The target was 6,7-dimethyl-8-ribityllumazine synthase from Leptospirillum.

Target sequence: MKIEEIVPGAPPASGFRFMVAVARYNSLVTDRLLEGALGSFRSAGDEISEVSVVRVPGALELPFVVRKAVDAGSCDGVLALGCVIRGETGHYEAVVSGVTAGLGQINAAGLVPVVFGILTTETLLQALDRVGGKSGHKGVEGAETLLSMARLSRSLAGGGRP

Starting minibinder sequence: MVLEVSREDFENLKRFFESKVENGDNSQGVTSVELRDSDDGKFLELRLYDKDGELVWIFKLRN

Predicted structure:
Amino acid sequence: MKIEEIVPGAPPASGFRFMVAVARYNSLVTDRLLEGALGSFRSAGDEISEVSVVRVPGALELPFVVRKAVDAGSCDGVLALGCVIRGETGHYEAVVSGVTAGLGQINAAGLVPVVFGILTTETLLQALDRVGGKSGHKGVEGAETLLSMARLSRSLAGGGRP
Amino acid sequence: MVLEVSREDFENLKRFFESKVENGDNSQGVTSVELRDSDDGKFLELRLYDKDGELVWIFKLRN
């Protein structure tokens, strides 16, 4: 029996093209999510040739633009950024459930990676802790995950045999 | 936690938390606020305190 680990592959020679879809609602948080993600992508250098940014009003609009981009074949992966705060949203669970299901379905279709970079917290201060405060940076983590998954996707796209 | 913010964000945060405190609304975990200059005079600080009197956040605006 042979055991082989499939590891993230080389980037394309032309570089990855990514989309970042970011919700405007709670922009104090989501702008910082975006800043961290873009900083992480810049650190990757020539591996990434293009990052397109699309803004939508709120988290529930994210699956629409992500689906459009994935179906168009215009990118190698998508990072979705948003912030949903229970104390500020009367329909918190409906919003979280809707965006999670929508993005999950698109990612599970397996065309390109779709990374869930959406903060779901009880308070604004908890969300701020996760964009460079005491609890890390969700935007940086999302960008790193997307790059890793895009590279892994290339390894998995090697020629299959019938 | 400490975060430098724009003047617009500082003013919005100040109004938001001052309103919560004035109305006795503890939904954000903050029961009092303090506005002060930093010790070096370089920043105006909005300092947030929880129910136990612990300082939990500082938002800074460069003077």

All structures and binding effects described here were predicted by computation; none was measured.

The first mutant, Q28F, was predicted to be a weaker binder than the starting design. Gln28, in a binder loop, had rested against target Thr123 and hydrogen-bonded to target Glu88 and the backbone of Leu124. A phenyl ring cannot make those bonds, which may explain the loss, although the mutant could not be placed reliably on the target.

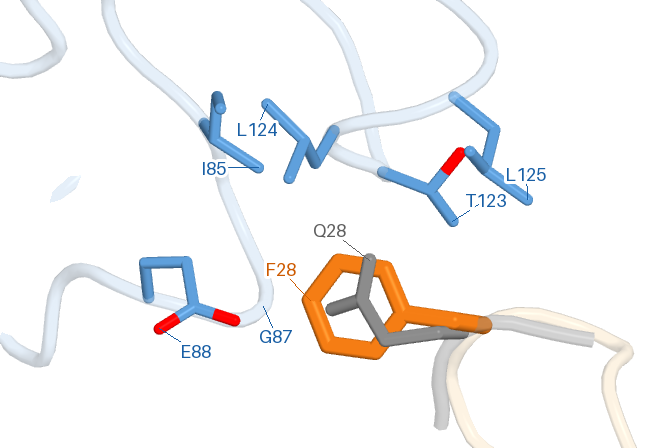
Q28F laid onto the earlier design's pose, with the old side chain gray, the new one orange and target residues, including Glu88, Thr123 and Leu124, blue. These views use one predicted model apiece and draw its polar contacts as dashes; the text counts only contacts that most of the models share.

With F59Y, the modelled interaction got much weaker. Phe59, on the binder's fourth strand, had lain against target Leu125 and Leu128. The mutant's binding position was uncertain, but a hydroxyl plausibly suits this surface poorly, since leucine side chains offer it no hydrogen-bond partner.

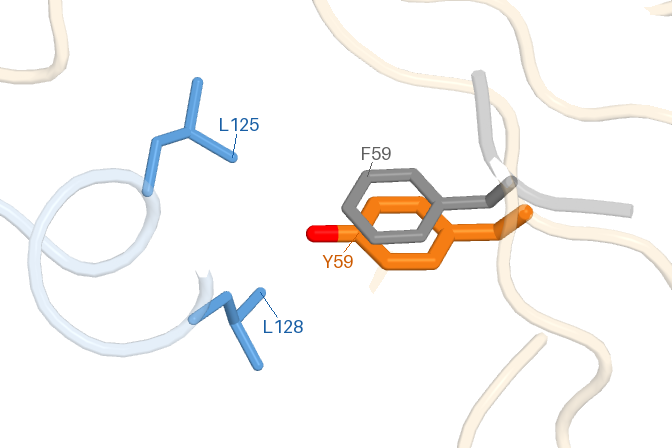
F59Y beside target Leu125 and Leu128.

F59L, at the same position, was predicted to be damaging. No dependable model of the complex emerged. Leucine is hydrophobic but smaller than phenylalanine, so covering target Leu125 and Leu128 may require the ring's reach and flat face.

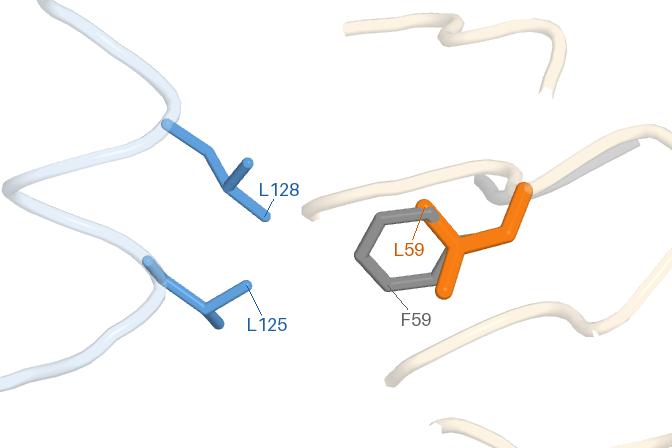
F59L with target Leu125 and Leu128.

The L13F mutant was expected to be a weaker binder. Leu13, on the binder's first helix, had met target Leu28 in a nonpolar contact. A bulkier ring may have crowded that spot, though the mutant's placement was too uncertain to show it.

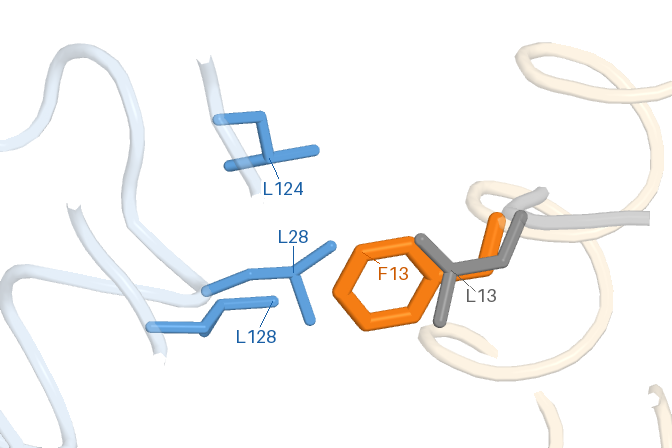
L13F among target Leu28, Leu124 and Leu128.

W57F was predicted to be advantageous, and this mutant became the current lead. On the binder's fourth strand, Trp57 had contacted target Leu125, Leu128 and Asp129. Phe57 kept the leucines and gave up the aspartate, while binder Met1 lost contact with target Lys134. The smaller, wholly nonpolar ring probably fitted the leucine patch more neatly.

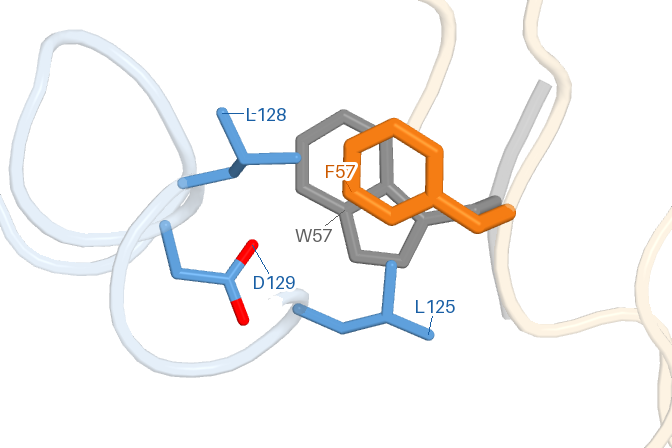
W57F with target Leu125, Leu128 and Asp129.

Adding S27L to the current lead made the modelled interaction much weaker. Binder loop residue Ser27 had only grazed target Glu122 and Thr123, and leucine merely brushed Thr123. Elsewhere, binder Asp9 parted from target Leu28, and binder Phe17 from target Leu124. The edit may have disturbed the loop and shifted how the binder sat.

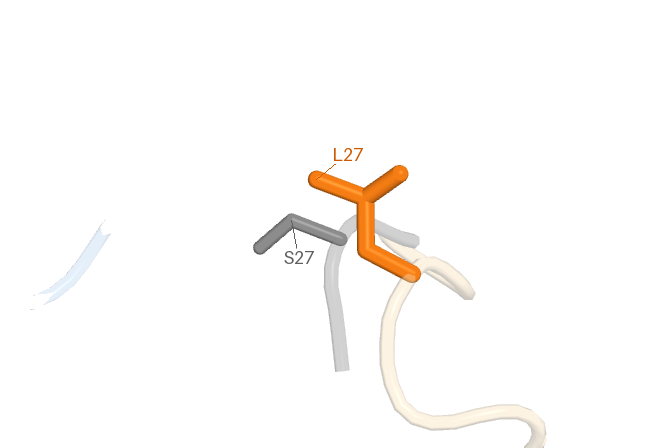
S27L, with no target residue near enough to be drawn.

F57H was predicted to be severely damaging. Binder Phe57 had spanned target Leu125 and Leu128, whereas histidine reached only Leu125. Binder Phe59 also lost target Leu125, and binder Asp9 lost target Leu28. Taken with W57F, this suggested that the site prefers a ring without polar atoms.

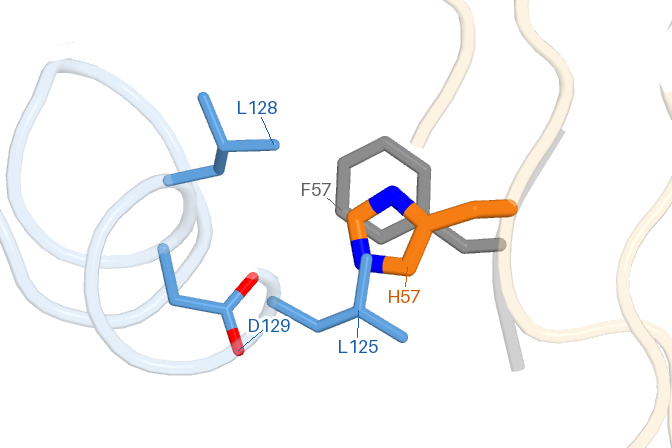
F57H near target Leu125, Leu128 and Asp129.

L3E, on the binder's first strand, weakened the modelled interaction. Leu3 had touched target Arg32 and Leu128. Glutamate stayed against Arg32 and formed a salt bridge with it, but no longer met Leu128, and binder Asp9 lost target Leu28. The charge pair apparently did not repay the lost nonpolar contact.

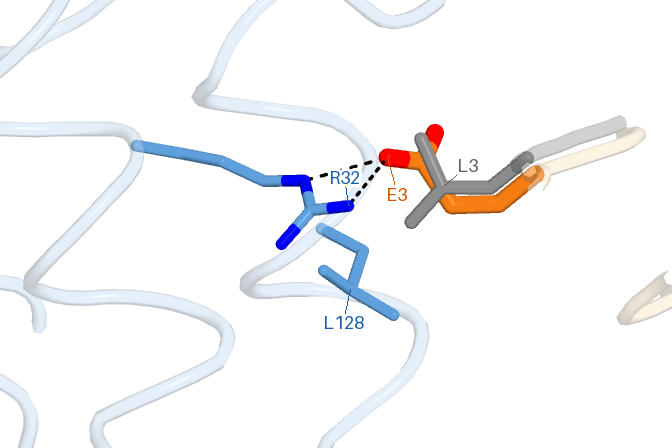
L3E with target Arg32 and Leu128.

M1L was expected to give a weaker binder. At the binder's N-terminus, Met1 had lain against Gly133 in a target loop, while leucine contacted target Asp129 instead. Methionine's longer, unbranched chain may reach that loop more easily.

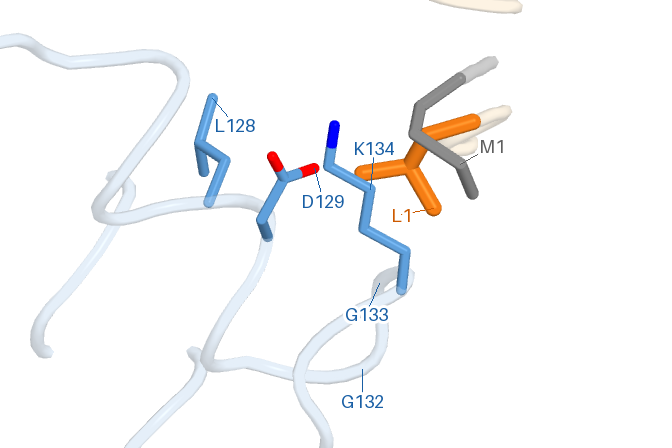
M1L near target Leu128, Asp129 and Gly133.

The F17L edit was predicted to be damaging. From the binder's first helix, Phe17 had reached target Leu124 and Leu125, but leucine held no consistent contact with the target. It was probably too short to bridge the gap.

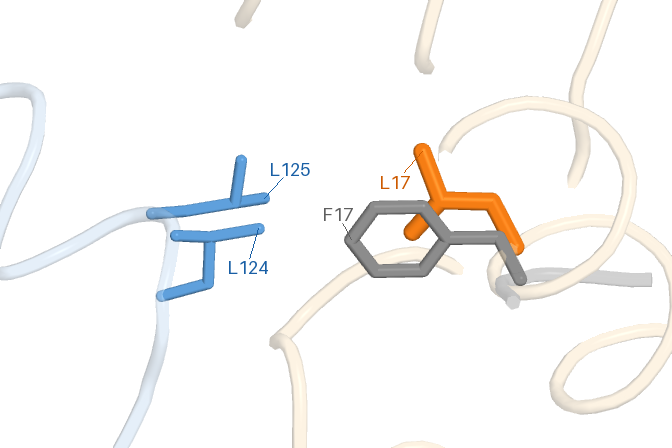
F17L alongside target Leu124 and Leu125.

With D9E, the modelled interaction got stronger, and the edit joined W57F in the current lead. Asp9, on the binder's first helix, had leaned on target Leu28. Glutamate preserved that contact and added a salt bridge to target Arg32. Its extra methylene presumably supplied the reach, and the gain seemed to outweigh approaching the like charge of target Asp31.

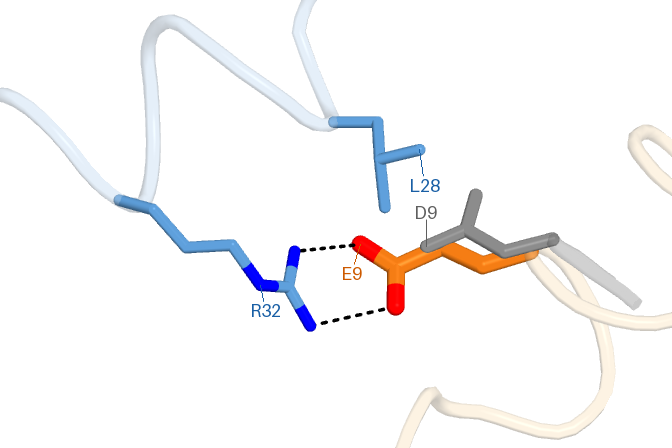
D9E with target Leu28 and Arg32.

The K20M mutant was expected to bind more weakly. Lys20, on the binder's first helix, had formed a salt bridge with target Glu88. Uncharged methionine found no lasting partner, and binder Phe59 slipped off target Leu125. Either loss could have contributed.

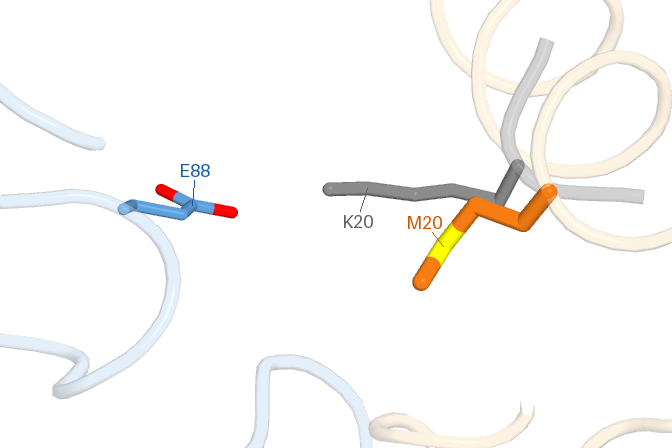
K20M and target Glu88.

Q28E was predicted to be advantageous and was carried into the current lead with W57F and D9E. Like glutamine, binder Glu28 touched target Thr123 and hydrogen-bonded to the backbone of Leu124. It also settled against Leu124 and bonded to the backbone of target Leu125. These leucines begin a helix, where exposed amide NH groups would suit a carboxylate. That benefit apparently outweighed losing target Glu88's contacts with binder Gln28, Phe16 and Lys20.

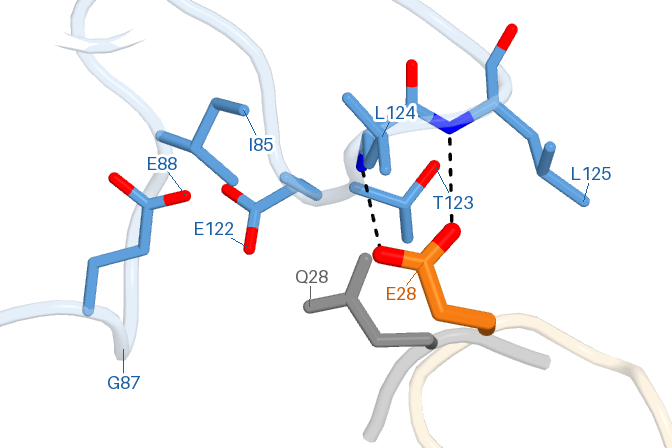
Q28E among target residues including Glu88, Thr123, Leu124 and Leu125.

F16L was predicted to be tolerated, with essentially no change, and was not kept. At this position on the binder's first helix, both side chains only skimmed target Leu124. Binder Glu28 gained a close contact with target Leu125, to no evident benefit. Position 16 seemed peripheral in this design.

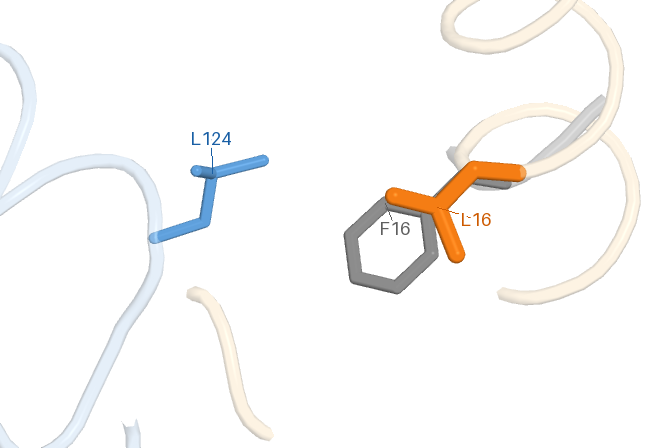
F16L next to target Leu124.

V5Y was expected to produce a much weaker binder. Val5, in a binder loop, had made only glancing contact with target Leu28 and Arg32, and tyrosine pressed against both. However, binder Glu4 lost its backbone hydrogen bond to target Arg32, and binder Met1 lost target Leu128. The large ring may have levered the first strand out of position.

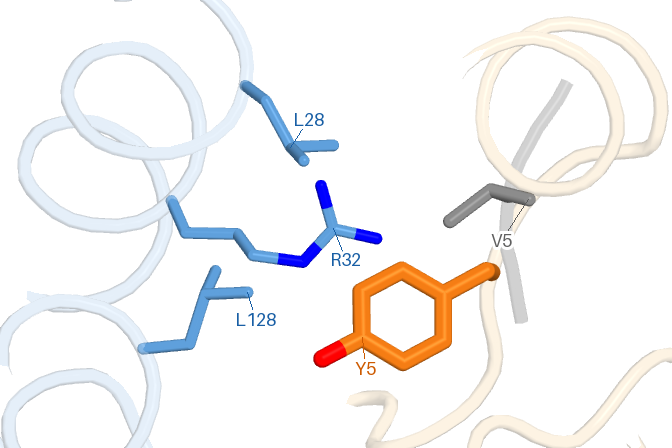
V5Y with target Leu28, Arg32 and Leu128.

F59Y, this time made in the current lead, was predicted to be severely damaging. Binder Tyr59 retained target Leu128 but lost the contact phenylalanine had made with Leu125. The matching outcomes in both backgrounds supported the idea that a hydroxyl fits this patch badly.

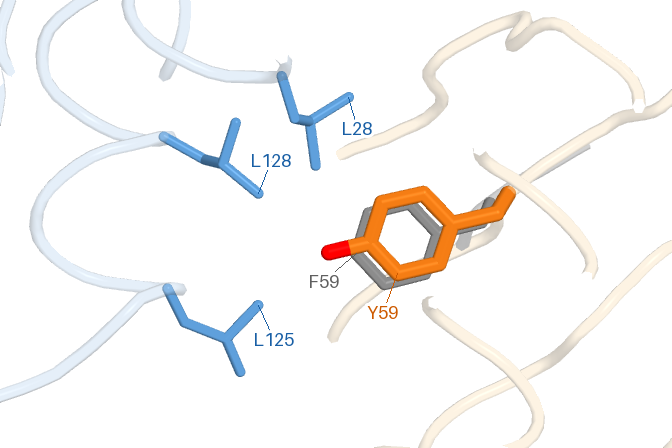
F59Y near target Leu28, Leu125 and Leu128.

With E28S, the modelled interaction became far weaker. Binder Ser28 only brushed target Thr123 and Leu125, and was probably too short to keep glutamate's hydrogen bonds to the target backbone. Binder Phe16 and Lys20 regained their contacts with target Glu88, but these did not compensate.

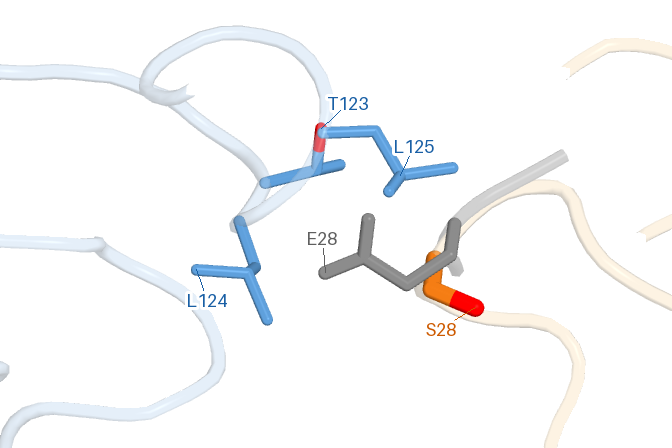
E28S with target Thr123, Leu124 and Leu125.

The E28M mutant was expected to be a far weaker binder. Binder Met28 still lay against target Thr123 and Leu124, but made no hydrogen bonds to the backbone of Leu124 or Leu125. Filling the space was apparently not enough, which pointed to those bonds as glutamate's main contribution.

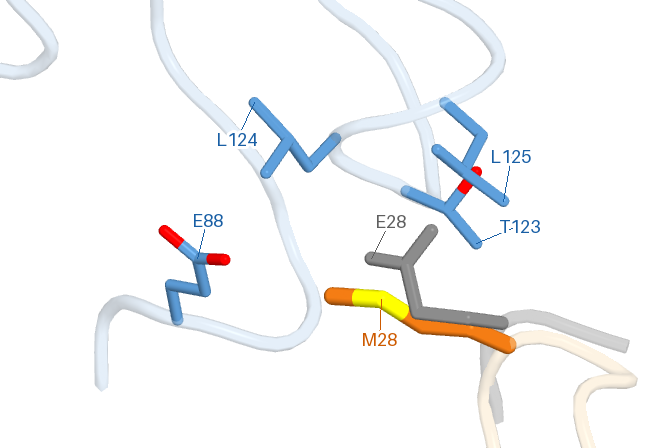
E28M among target Glu88, Thr123, Leu124 and Leu125.

The best design overall was D9E/Q28E/W57F. It had a confidently modelled interface and was expected to be a much stronger binder than the starting design.

Final sequence: MVLEVSREEFENLKRFFESKVENGDNSEGVTSVELRDSDDGKFLELRLYDKDGELVFIFKLRN

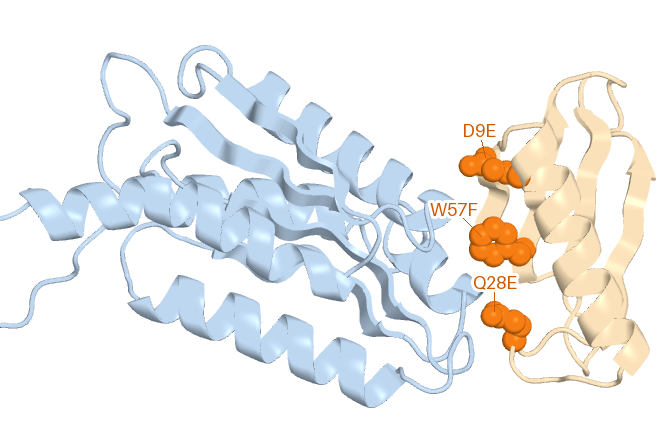
The whole final complex, with the target pale blue, the binder pale orange and the D9E/Q28E/W57F side chains as orange spheres.

The predictions favored a binder that covered target Leu124, Leu125 and Leu128 with nonpolar side chains. Phenylalanine was the best residue tried at binder positions 17, 57 and 59, alongside the unedited Leu48. At binder position 28 they favored glutamate, which could accept hydrogen bonds from the backbone at the start of that target helix. Around target Leu28 and Arg32, they favored binder Leu13 and Leu3 for nonpolar contact, Glu9 for a salt bridge, and an intact backbone hydrogen bond from Glu4. Binder Met1 supplied a flexible reach to target Leu128 and Gly133.

The predictions disfavored polar rings on the leucine patch, leucine in place of binder Met1, Phe17 or Phe59, added bulk at binder positions 5, 13 and 27, and short or nonpolar side chains at position 28. Replacing binder Lys20 was also unfavorable while it still paired with target Glu88. New contacts did not ensure a predicted gain: those made by L3E and V5Y came at the expense of the first strand's existing hold on the target.